# Designing a minibinder against a DUF4760 domain-containing protein from *Agreia pratensis*

Target sequence: MRDLSPELFTLLAVVIGGVTSYVGGAMMERSRWRRERSARWDQNRFNSYVDFAQALKDESRIAMRIAAGRKAGPATDPLELAEGKRLYVAAEHRRSTLFEAVLLLGDSASIEAGRQWAQATWNVYLYVSKKAVPTTTTFNDLYKTAGMAREAFYAASRKSLEIRSIESSSWPSAESNKPRF

Starting binder: VEELVRMVRERLKGFSKEERRVALERLIFIVTEIHRGGYLFGLFSDSDLEMIKEFIKELERMLRAL

Computed backbone of the complex, before any changes:
Amino acid sequence: MRDLSPELFTLLAVVIGGVTSYVGGAMMERSRWRRERSARWDQNRFNSYVDFAQALKDESRIAMRIAAGRKAGPATDPLELAEGKRLYVAAEHRRSTLFEAVLLLGDSASIEAGRQWAQATWNVYLYVSKKAVPTTTTFNDLYKTAGMAREAFYAASRKSLEIRSIESSSWPSAESNKPRF
Amino acid sequence: VEELVRMVRERLKGFSKEERRVALERLIFIVTEIHRGGYLFGLFSDSDLEMIKEFIKELERMLRAL
């Protein structure tokens, strides 16, 4: 067996230790930073979906209140048509603004489902706000279509969040929050 | 040389494929500079220089095997 001089063996061993320690430390730091950043983006994406959904639900409620005022749906909390139009336009503007965060942070399925829900809600509004008196049958059909689009958005957004969250970490329960040793 | 190769394998246990590549590339560069400097300045015996060359070849083989 050929042996290096003791001094040279020691030098190379120190080089091996130094290089491997540096690489291990650098890679661990980058890996931790990426995980922390990914978690923050997941929270921001969740918030964008929730904010958008709440705004569009408010918009949809105004359309339903217009329908109630015109006796085309449930009689709950009716709105006079001119006032209802003003409130709807303001709600639509707010929802459109919040959709920008969904465009920035969301996946393509959630974005498309969000567009479909917004379109279906707008179709309800157009129907109940036109000059001709709306019918309950047609209102119910359009409202059901909007409800189906709402469910599709929730399904797409939940899948968007569950795929990232489940694959990268487990969701805590009360029991999973306990210390591990 | 076999001891040094064993030491590298132990230190790289638990590294990802990319971490192993970076570590091996760094080791090859540094040990090559040690060999070249030792040759140019007459710091190492011919036996030592040959052993360092063998170690570099083993590191290169490990890198190609990734």

Every structure and every effect on binding described here comes from computation rather than experiment.

## Phe55 to Tyr

Mutating Phe55 to Tyr, in the binder's third helix, weakens predicted binding. Neither version has a reliably modelled pose, so contacts cannot explain the cost of the added hydroxyl. The starting design remains the current lead.

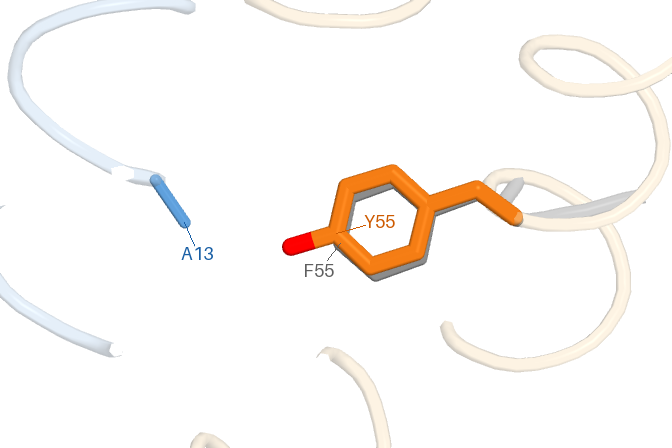
Phe55 to Tyr near target Ala13, with the old binder overlaid on the new pose; close-ups show old side chains in gray, new ones in orange and target residues in blue. The close-ups each come from a single predicted structure, whose polar contacts are dashed; a bond that most other predictions lack is treated as absent in the text.

## Arg26 to Met and Phe41 to Glu

With Arg26 to Met and Phe41 to Glu, both in helix 2, the binder is predicted to bind more tightly and becomes the current lead. A credible pose now emerges, in which Met26 lies against target Val19 and Tyr22, while Glu41 has no consistent partner. Methionine plausibly suits this nonpolar patch better than charged arginine, although neither mutation is tested alone.

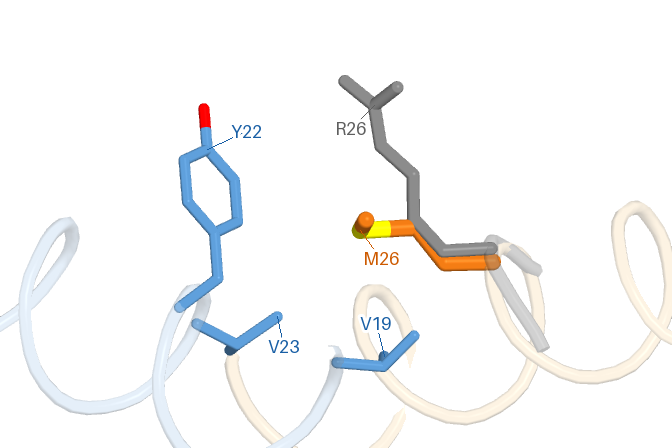
Arg26 to Met beside target Val19, Tyr22 and Val23.

## Leu12 to Ile, Val22 to Ala, Ser47 to Glu and Asp48 to Asn

Combining Leu12 to Ile, Val22 to Ala, Ser47 to Glu and Asp48 to Asn leaves predicted binding essentially unchanged, and the current lead stands. Position 12 still grazes target Thr20, position 22 trades target Met27 for Val23, and Glu47 brushes target Arg2 and Asp3. Asn48 keeps aspartate's contact with target Leu8 and its hydrogen bond to the Ser5 backbone, but loses another to Ser5.

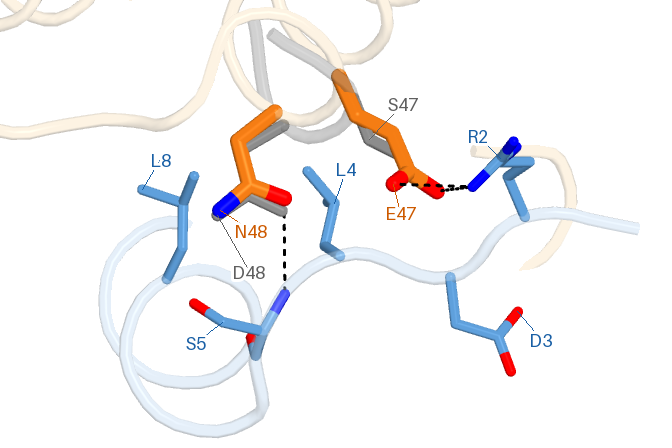
Asp48 to Asn and Ser47 to Glu near target Arg2, Asp3, Ser5 and Leu8.

## Met51 to Leu

Met51 to Leu, in helix 3, is computed to be neutral and is not kept. Leucine preserves methionine's packing against target Leu4 and also reaches Arg2 and Asp3. Extra contact with this terminal loop brings no evident benefit.

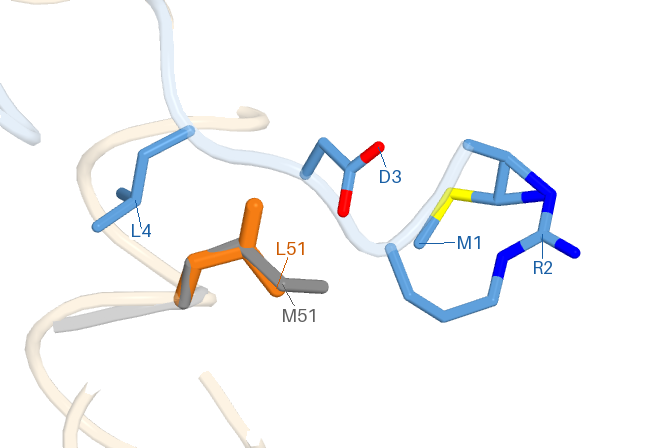
Met51 to Leu beside target Arg2, Asp3 and Leu4.

## Phe55 to His

Predicted binding is far weaker when Phe55 is mutated to His, and the mutation is discarded. In the current lead, the phenylalanine rests on target Ile16; with histidine, the binder can no longer be placed reliably. Together with the tyrosine result, this suggests that the position favors a wholly nonpolar ring.

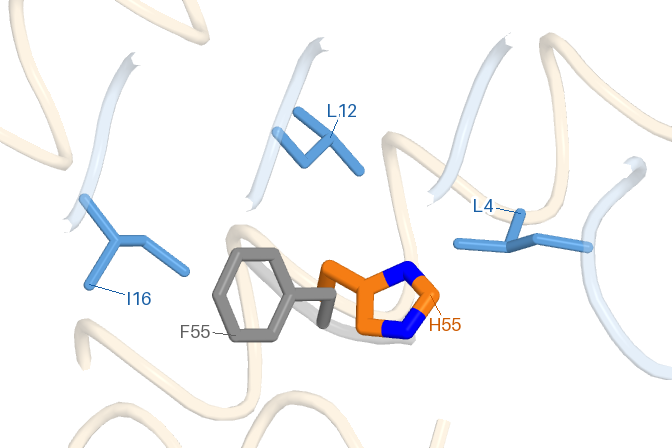
Phe55 to His with target Leu4, Leu12 and Ile16.

## Glu3 to Lys

Mutating Glu3 to Lys, in helix 1, makes little difference to predicted binding, so glutamate stays. Both side chains lean on target Phe9, probably through their hydrocarbon stems, which would explain the indifference to charge.

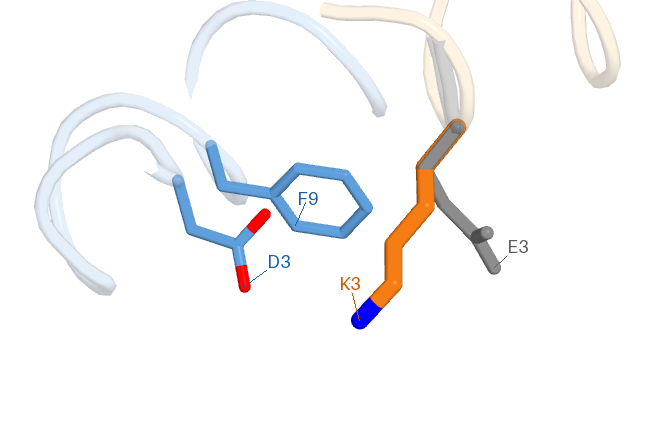
Glu3 to Lys near target Asp3 and Phe9, with the old binder overlaid on the new pose.

## Glu19 to Asp and Ala23 to Gly

The helix 2 pair Glu19 to Asp and Ala23 to Gly is predicted to bind about as well as the current lead, which is retained. Asp19 keeps target Val23, loses Met27 and forms a salt bridge with Arg30, while Gly23 only skims the Val23 that alanine packed against. Binder Leu12 and Phe15 gain packing on target Thr20 and Met27, respectively, so gains and losses may cancel.

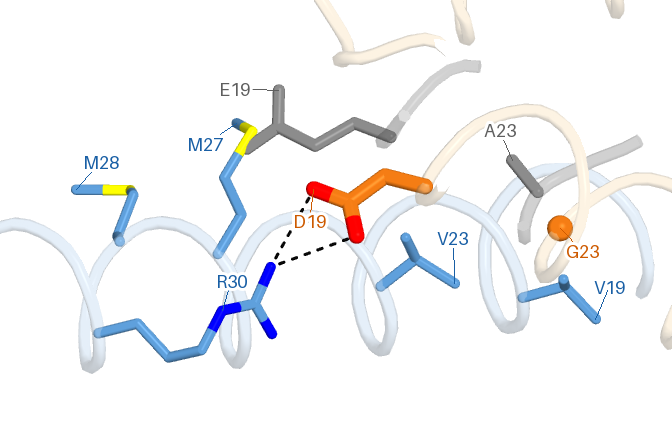
Glu19 to Asp and Ala23 to Gly near target Val19, Val23, Met27 and Arg30.

## Arg21 to Glu, Glu25 to Tyr, Gly37 to Arg and Phe44 to Tyr

This step combines Arg21 to Glu, Glu25 to Tyr, Gly37 to Arg and Phe44 to Tyr, and predicted binding is stronger. All four enter the current lead.

Three previously unengaged helix 2 positions find partners. Glu21 hydrogen-bonds to target Ser108, Tyr25 packs against target Ile111 and Glu112 and hydrogen-bonds to the latter, and Arg37 forms a salt bridge with target Glu92. In the loop, Tyr44 keeps phenylalanine's contact with target Leu8. Binder Glu18, Ile28 and Phe29 also gain packing on target Met27, Arg115 and Ser96, respectively. The broader engagement of helix 2 probably accounts for the gain, but no single mutation can be credited.

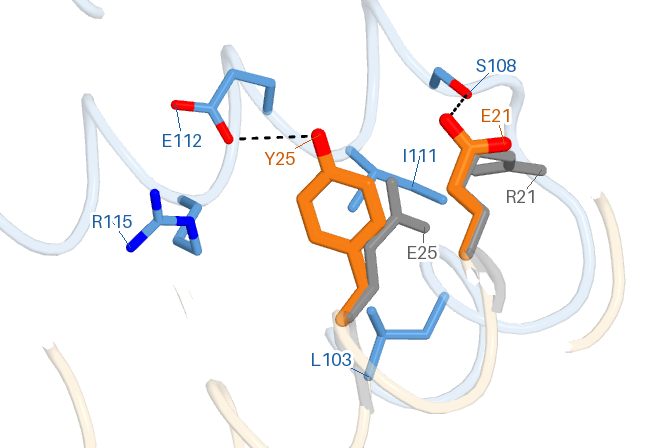
Glu25 to Tyr and Arg21 to Glu near target Ser108, Ile111 and Glu112, with the old binder overlaid on the new pose.

## Leu4 to Lys

Leu4 to Lys, in helix 1, has no appreciable effect on predicted binding and is not adopted. Lysine retains the contacts with target Phe9, Leu12 and Ile16 and adds Ala13, while binder Phe55 gains target Leu12. Its long aliphatic stem apparently stands in for leucine.

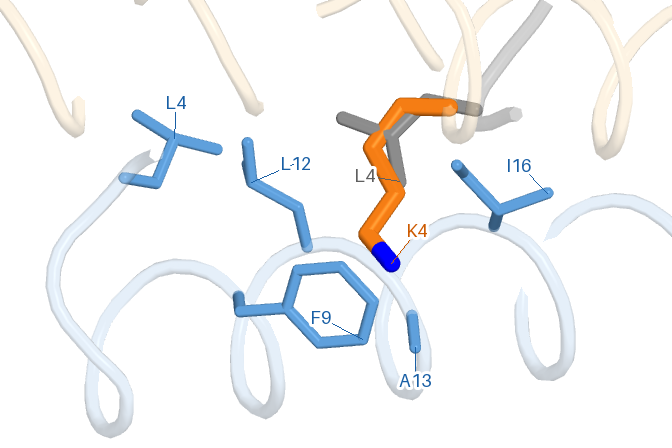
Leu4 to Lys against target Phe9, Leu12, Ala13 and Ile16.

## Glu33 to Gln

Mutating Glu33 to Gln, in helix 2, is computed to be unfavorable, so glutamate is kept. Glutamine replaces a close approach of like charges with a hydrogen bond to target Glu92, and it still packs on Ser96. That apparent improvement does not explain the outcome. One possibility is that the negative charge is useful, since Glu33 in the current lead can also pair with target Arg95.

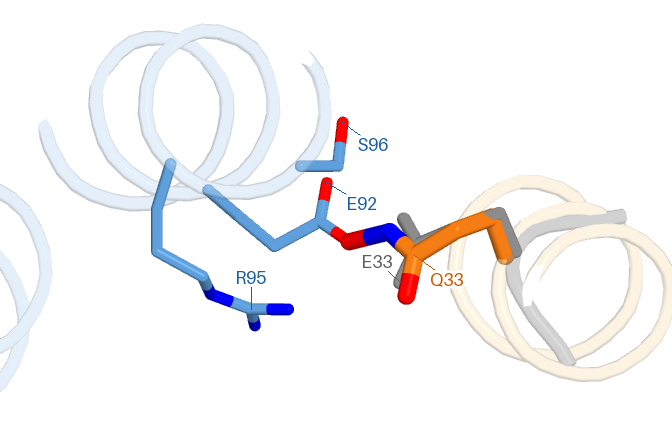
Glu33 to Gln among target Glu92, Arg95 and Ser96.

## Glu19 to Ile

With Glu19 mutated to Ile, the binder is predicted to bind more weakly, and the current lead is unchanged. Glutamate spans target Val23 and Met27, whereas isoleucine touches only Met27. Binder Phe15 also loses Val23, although Met26 picks it up and Arg11 gains target Gly17. A branched hydrophobic residue may fit poorly here despite its nonpolar neighbors.

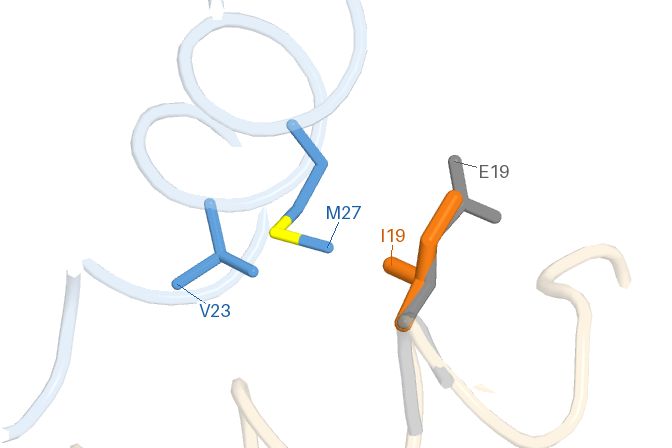
Glu19 to Ile beside target Val23 and Met27.

## Glu3 to Arg, Leu12 to Phe, Glu18 to Arg and Glu21 to Arg

Together, Glu3 to Arg, Leu12 to Phe, Glu18 to Arg and Glu21 to Arg weaken predicted binding, and none is kept. Arg3 still touches target Phe9, and Phe12 packs more fully on target Thr20. However, position 18 loses target Met27, and position 21 its hydrogen bond to target Ser108. Binder Tyr25 loses its hydrogen bond to target Glu112, while Ala23 and Phe29 leave target Val23 and Leu103, respectively. This loosening of helix 2 is a likely cause, though the mutations cannot be separated.

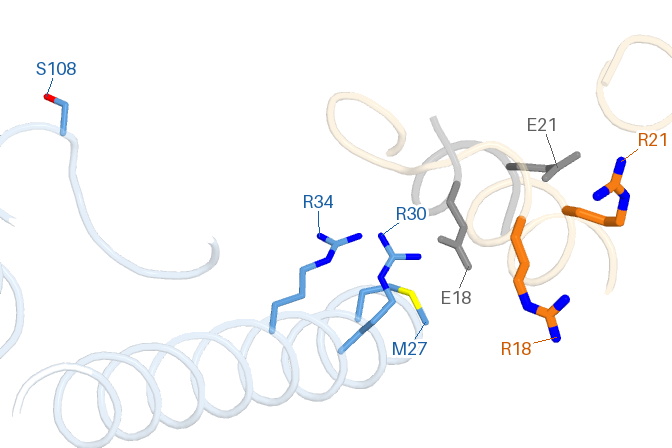
Glu18 to Arg and Glu21 to Arg near target Met27, Arg30, Arg34 and Ser108.

## Glu19 to Gln

Predicted binding is stronger with Glu19 mutated to Gln, and this variant becomes the current lead. Both residues pack on target Val23 and Met27, so the contacts alone give no explanation. Glutamine may preserve a fit that isoleucine lacks while removing a charge from a nonpolar surface.

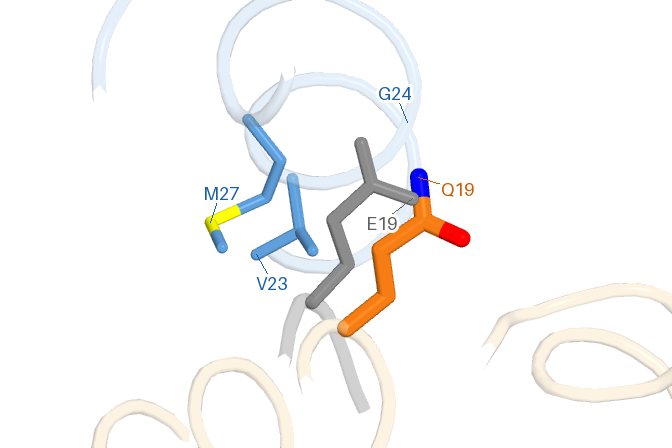
Glu19 to Gln beside target Val23, Gly24 and Met27.

## Phe29 to His

Phe29 to His, in the middle of helix 2, is computed to be strongly favorable and joins the current lead. Histidine keeps phenylalanine's packing on target Ser96, Phe99 and Leu103, gives up Glu100, and adds a hydrogen bond to the Ser96 backbone. Binder Glu33 loses its salt bridge with target Arg95, evidently an affordable loss here. The site appears to reward a compact ring that can both pack and satisfy a backbone polar group.

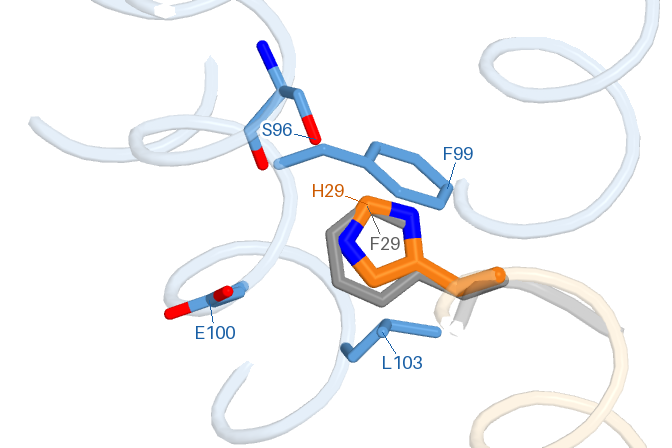
Phe29 to His among target Ser96, Phe99, Glu100 and Leu103.

## Leu40 to Glu

After mutation of Leu40 to Glu, late in helix 2, the binder is predicted to bind much more weakly, so leucine is retained. Leucine nestles against target Val89, Trp122 and Tyr125, whereas glutamate makes no lasting contact. Further away, binder Glu21 loses its hydrogen bond to target Ser108, and Tyr25 loses target Ile111 and its hydrogen bond to Glu112. Leu40 therefore seems to be a hydrophobic anchor that steadies the whole helix.

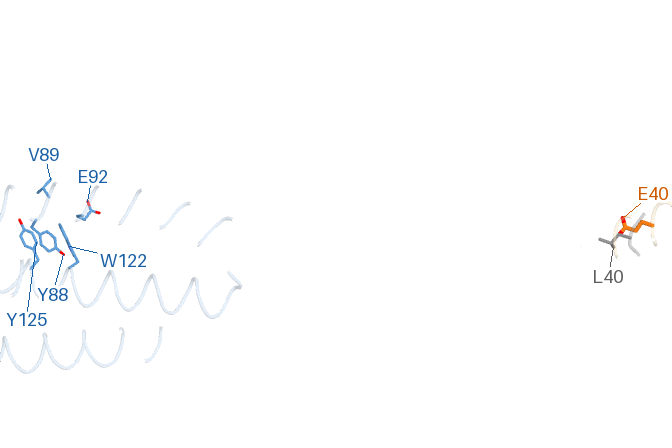
Leu40 to Glu near target Val89, Trp122 and Tyr125.

## Met7 to Leu

Met7 to Leu, in helix 1, leaves predicted binding much as it was and is not carried forward. Leucine holds target Ala13 and Ile16 but no longer reaches Phe9, and binder Met51 loses target Arg2. Both lost contacts appear dispensable.

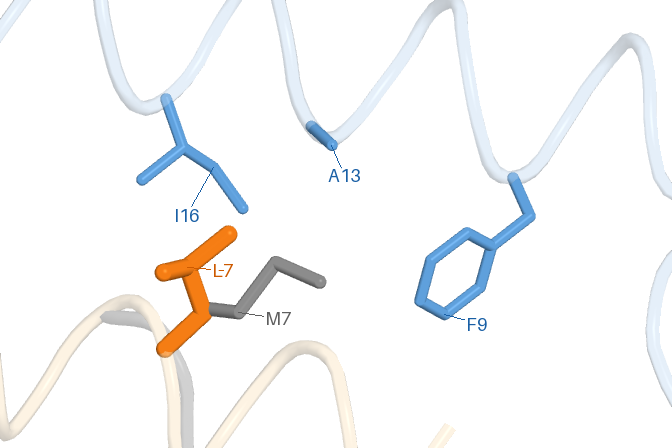
Met7 to Leu against target Phe9, Ala13 and Ile16.

## Gln19 to Arg, Tyr25 to Trp, Tyr44 to His and Ile52 to Asp

The combination of Gln19 to Arg, Tyr25 to Trp, Tyr44 to His and Ile52 to Asp is computed to be highly unfavorable and is dropped. No dependable pose remains. In the current lead, Gln19 packs on target Val23 and Met27, Tyr25 engages target Ile111, Glu112 and Arg115, and Tyr44 and Ile52 both contact target Leu8. New charges beside nonpolar residues, or the loss of tyrosine's hydrogen bond to Glu112, could each contribute.

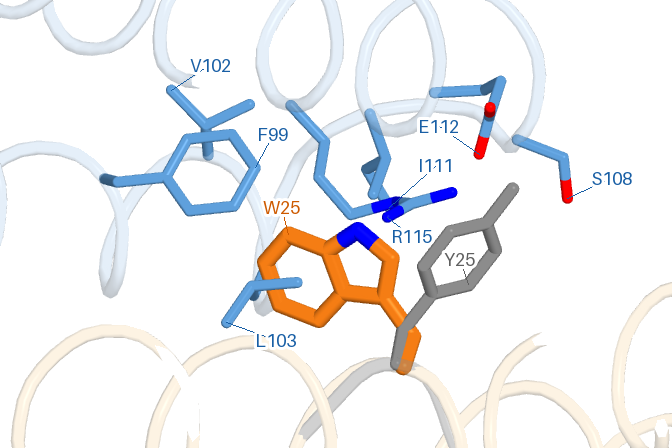
Tyr25 to Trp near target Ile111, Glu112 and Arg115, with the variant overlaid on the earlier design's pose.

## Gln19 to Met and Ser47 to Leu

Gln19 to Met with Ser47 to Leu gives weaker predicted binding, and the current lead stands. Met19 keeps target Met27 but loses Val23, as does binder Phe15, echoing the isoleucine variant. Position 47 merely shifts its light touch from target Arg2 to Asp3. Binder Met26 exchanges target Tyr22 for Leu103 and Leu104, Tyr25 loses packing on target Glu112, and Arg11 gains target Gly17. The resemblance to isoleucine points toward position 19, without isolating it.

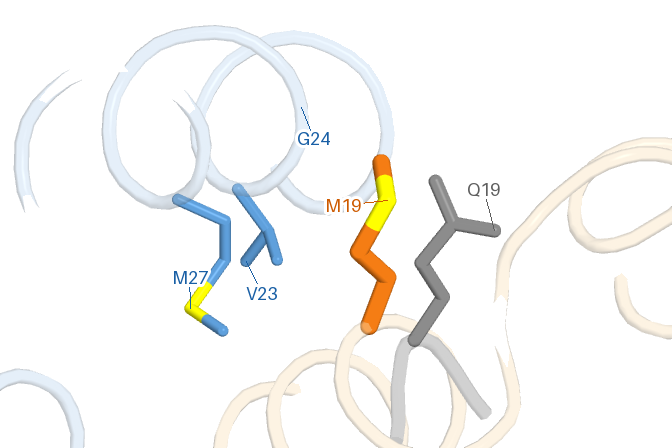
Gln19 to Met beside target Val23, Gly24 and Met27.

## The resulting design

The best design is the one obtained with Phe29 to His. It also carries Glu19 to Gln, Arg21 to Glu, Glu25 to Tyr, Arg26 to Met, Gly37 to Arg, Phe41 to Glu and Phe44 to Tyr. It has a confidently modelled interface and is predicted to bind far more tightly than the starting binder.

Final binder: VEELVRMVRERLKGFSKEQREVALYMLIHIVTEIHRRGYLEGLYSDSDLEMIKEFIKELERMLRAL

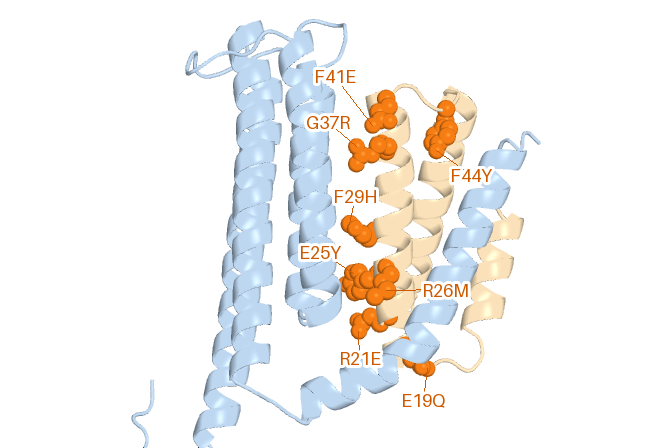
The final complex, with the target in pale blue, the binder in pale orange and side chains that differ from the start as orange spheres.

## What the target asks of a binder

The predictions favor a binder whose second helix carries much of the interface. Single mutations support leucine at position 40 against target Val89, Trp122 and Tyr125, and histidine at 29, packing on target Phe99 and Leu103 while hydrogen-bonding to the Ser96 backbone. They also favor neutral, polar glutamine at 19 across target Val23 and Met27, and glutamate over glutamine at 33. In helix 3, nonpolar phenylalanine is preferred at 55, against target Ile16.

Grouped mutations lend less direct support to Met26 on target Val19 and Tyr22, Tyr25 on target Ile111 and Glu112, and Glu21 and Arg37 as partners for target Ser108 and Glu92. Positions 3, 4, 7 and 51 tolerate the substitutions tried, all of which retain a sizeable aliphatic portion.

The predictions argue against an acidic residue at 40, more polar rings at 55 and hydrophobic replacements at 19. They also counsel caution over combinations that put arginine at 18 and 21 or polar residues around target Leu8.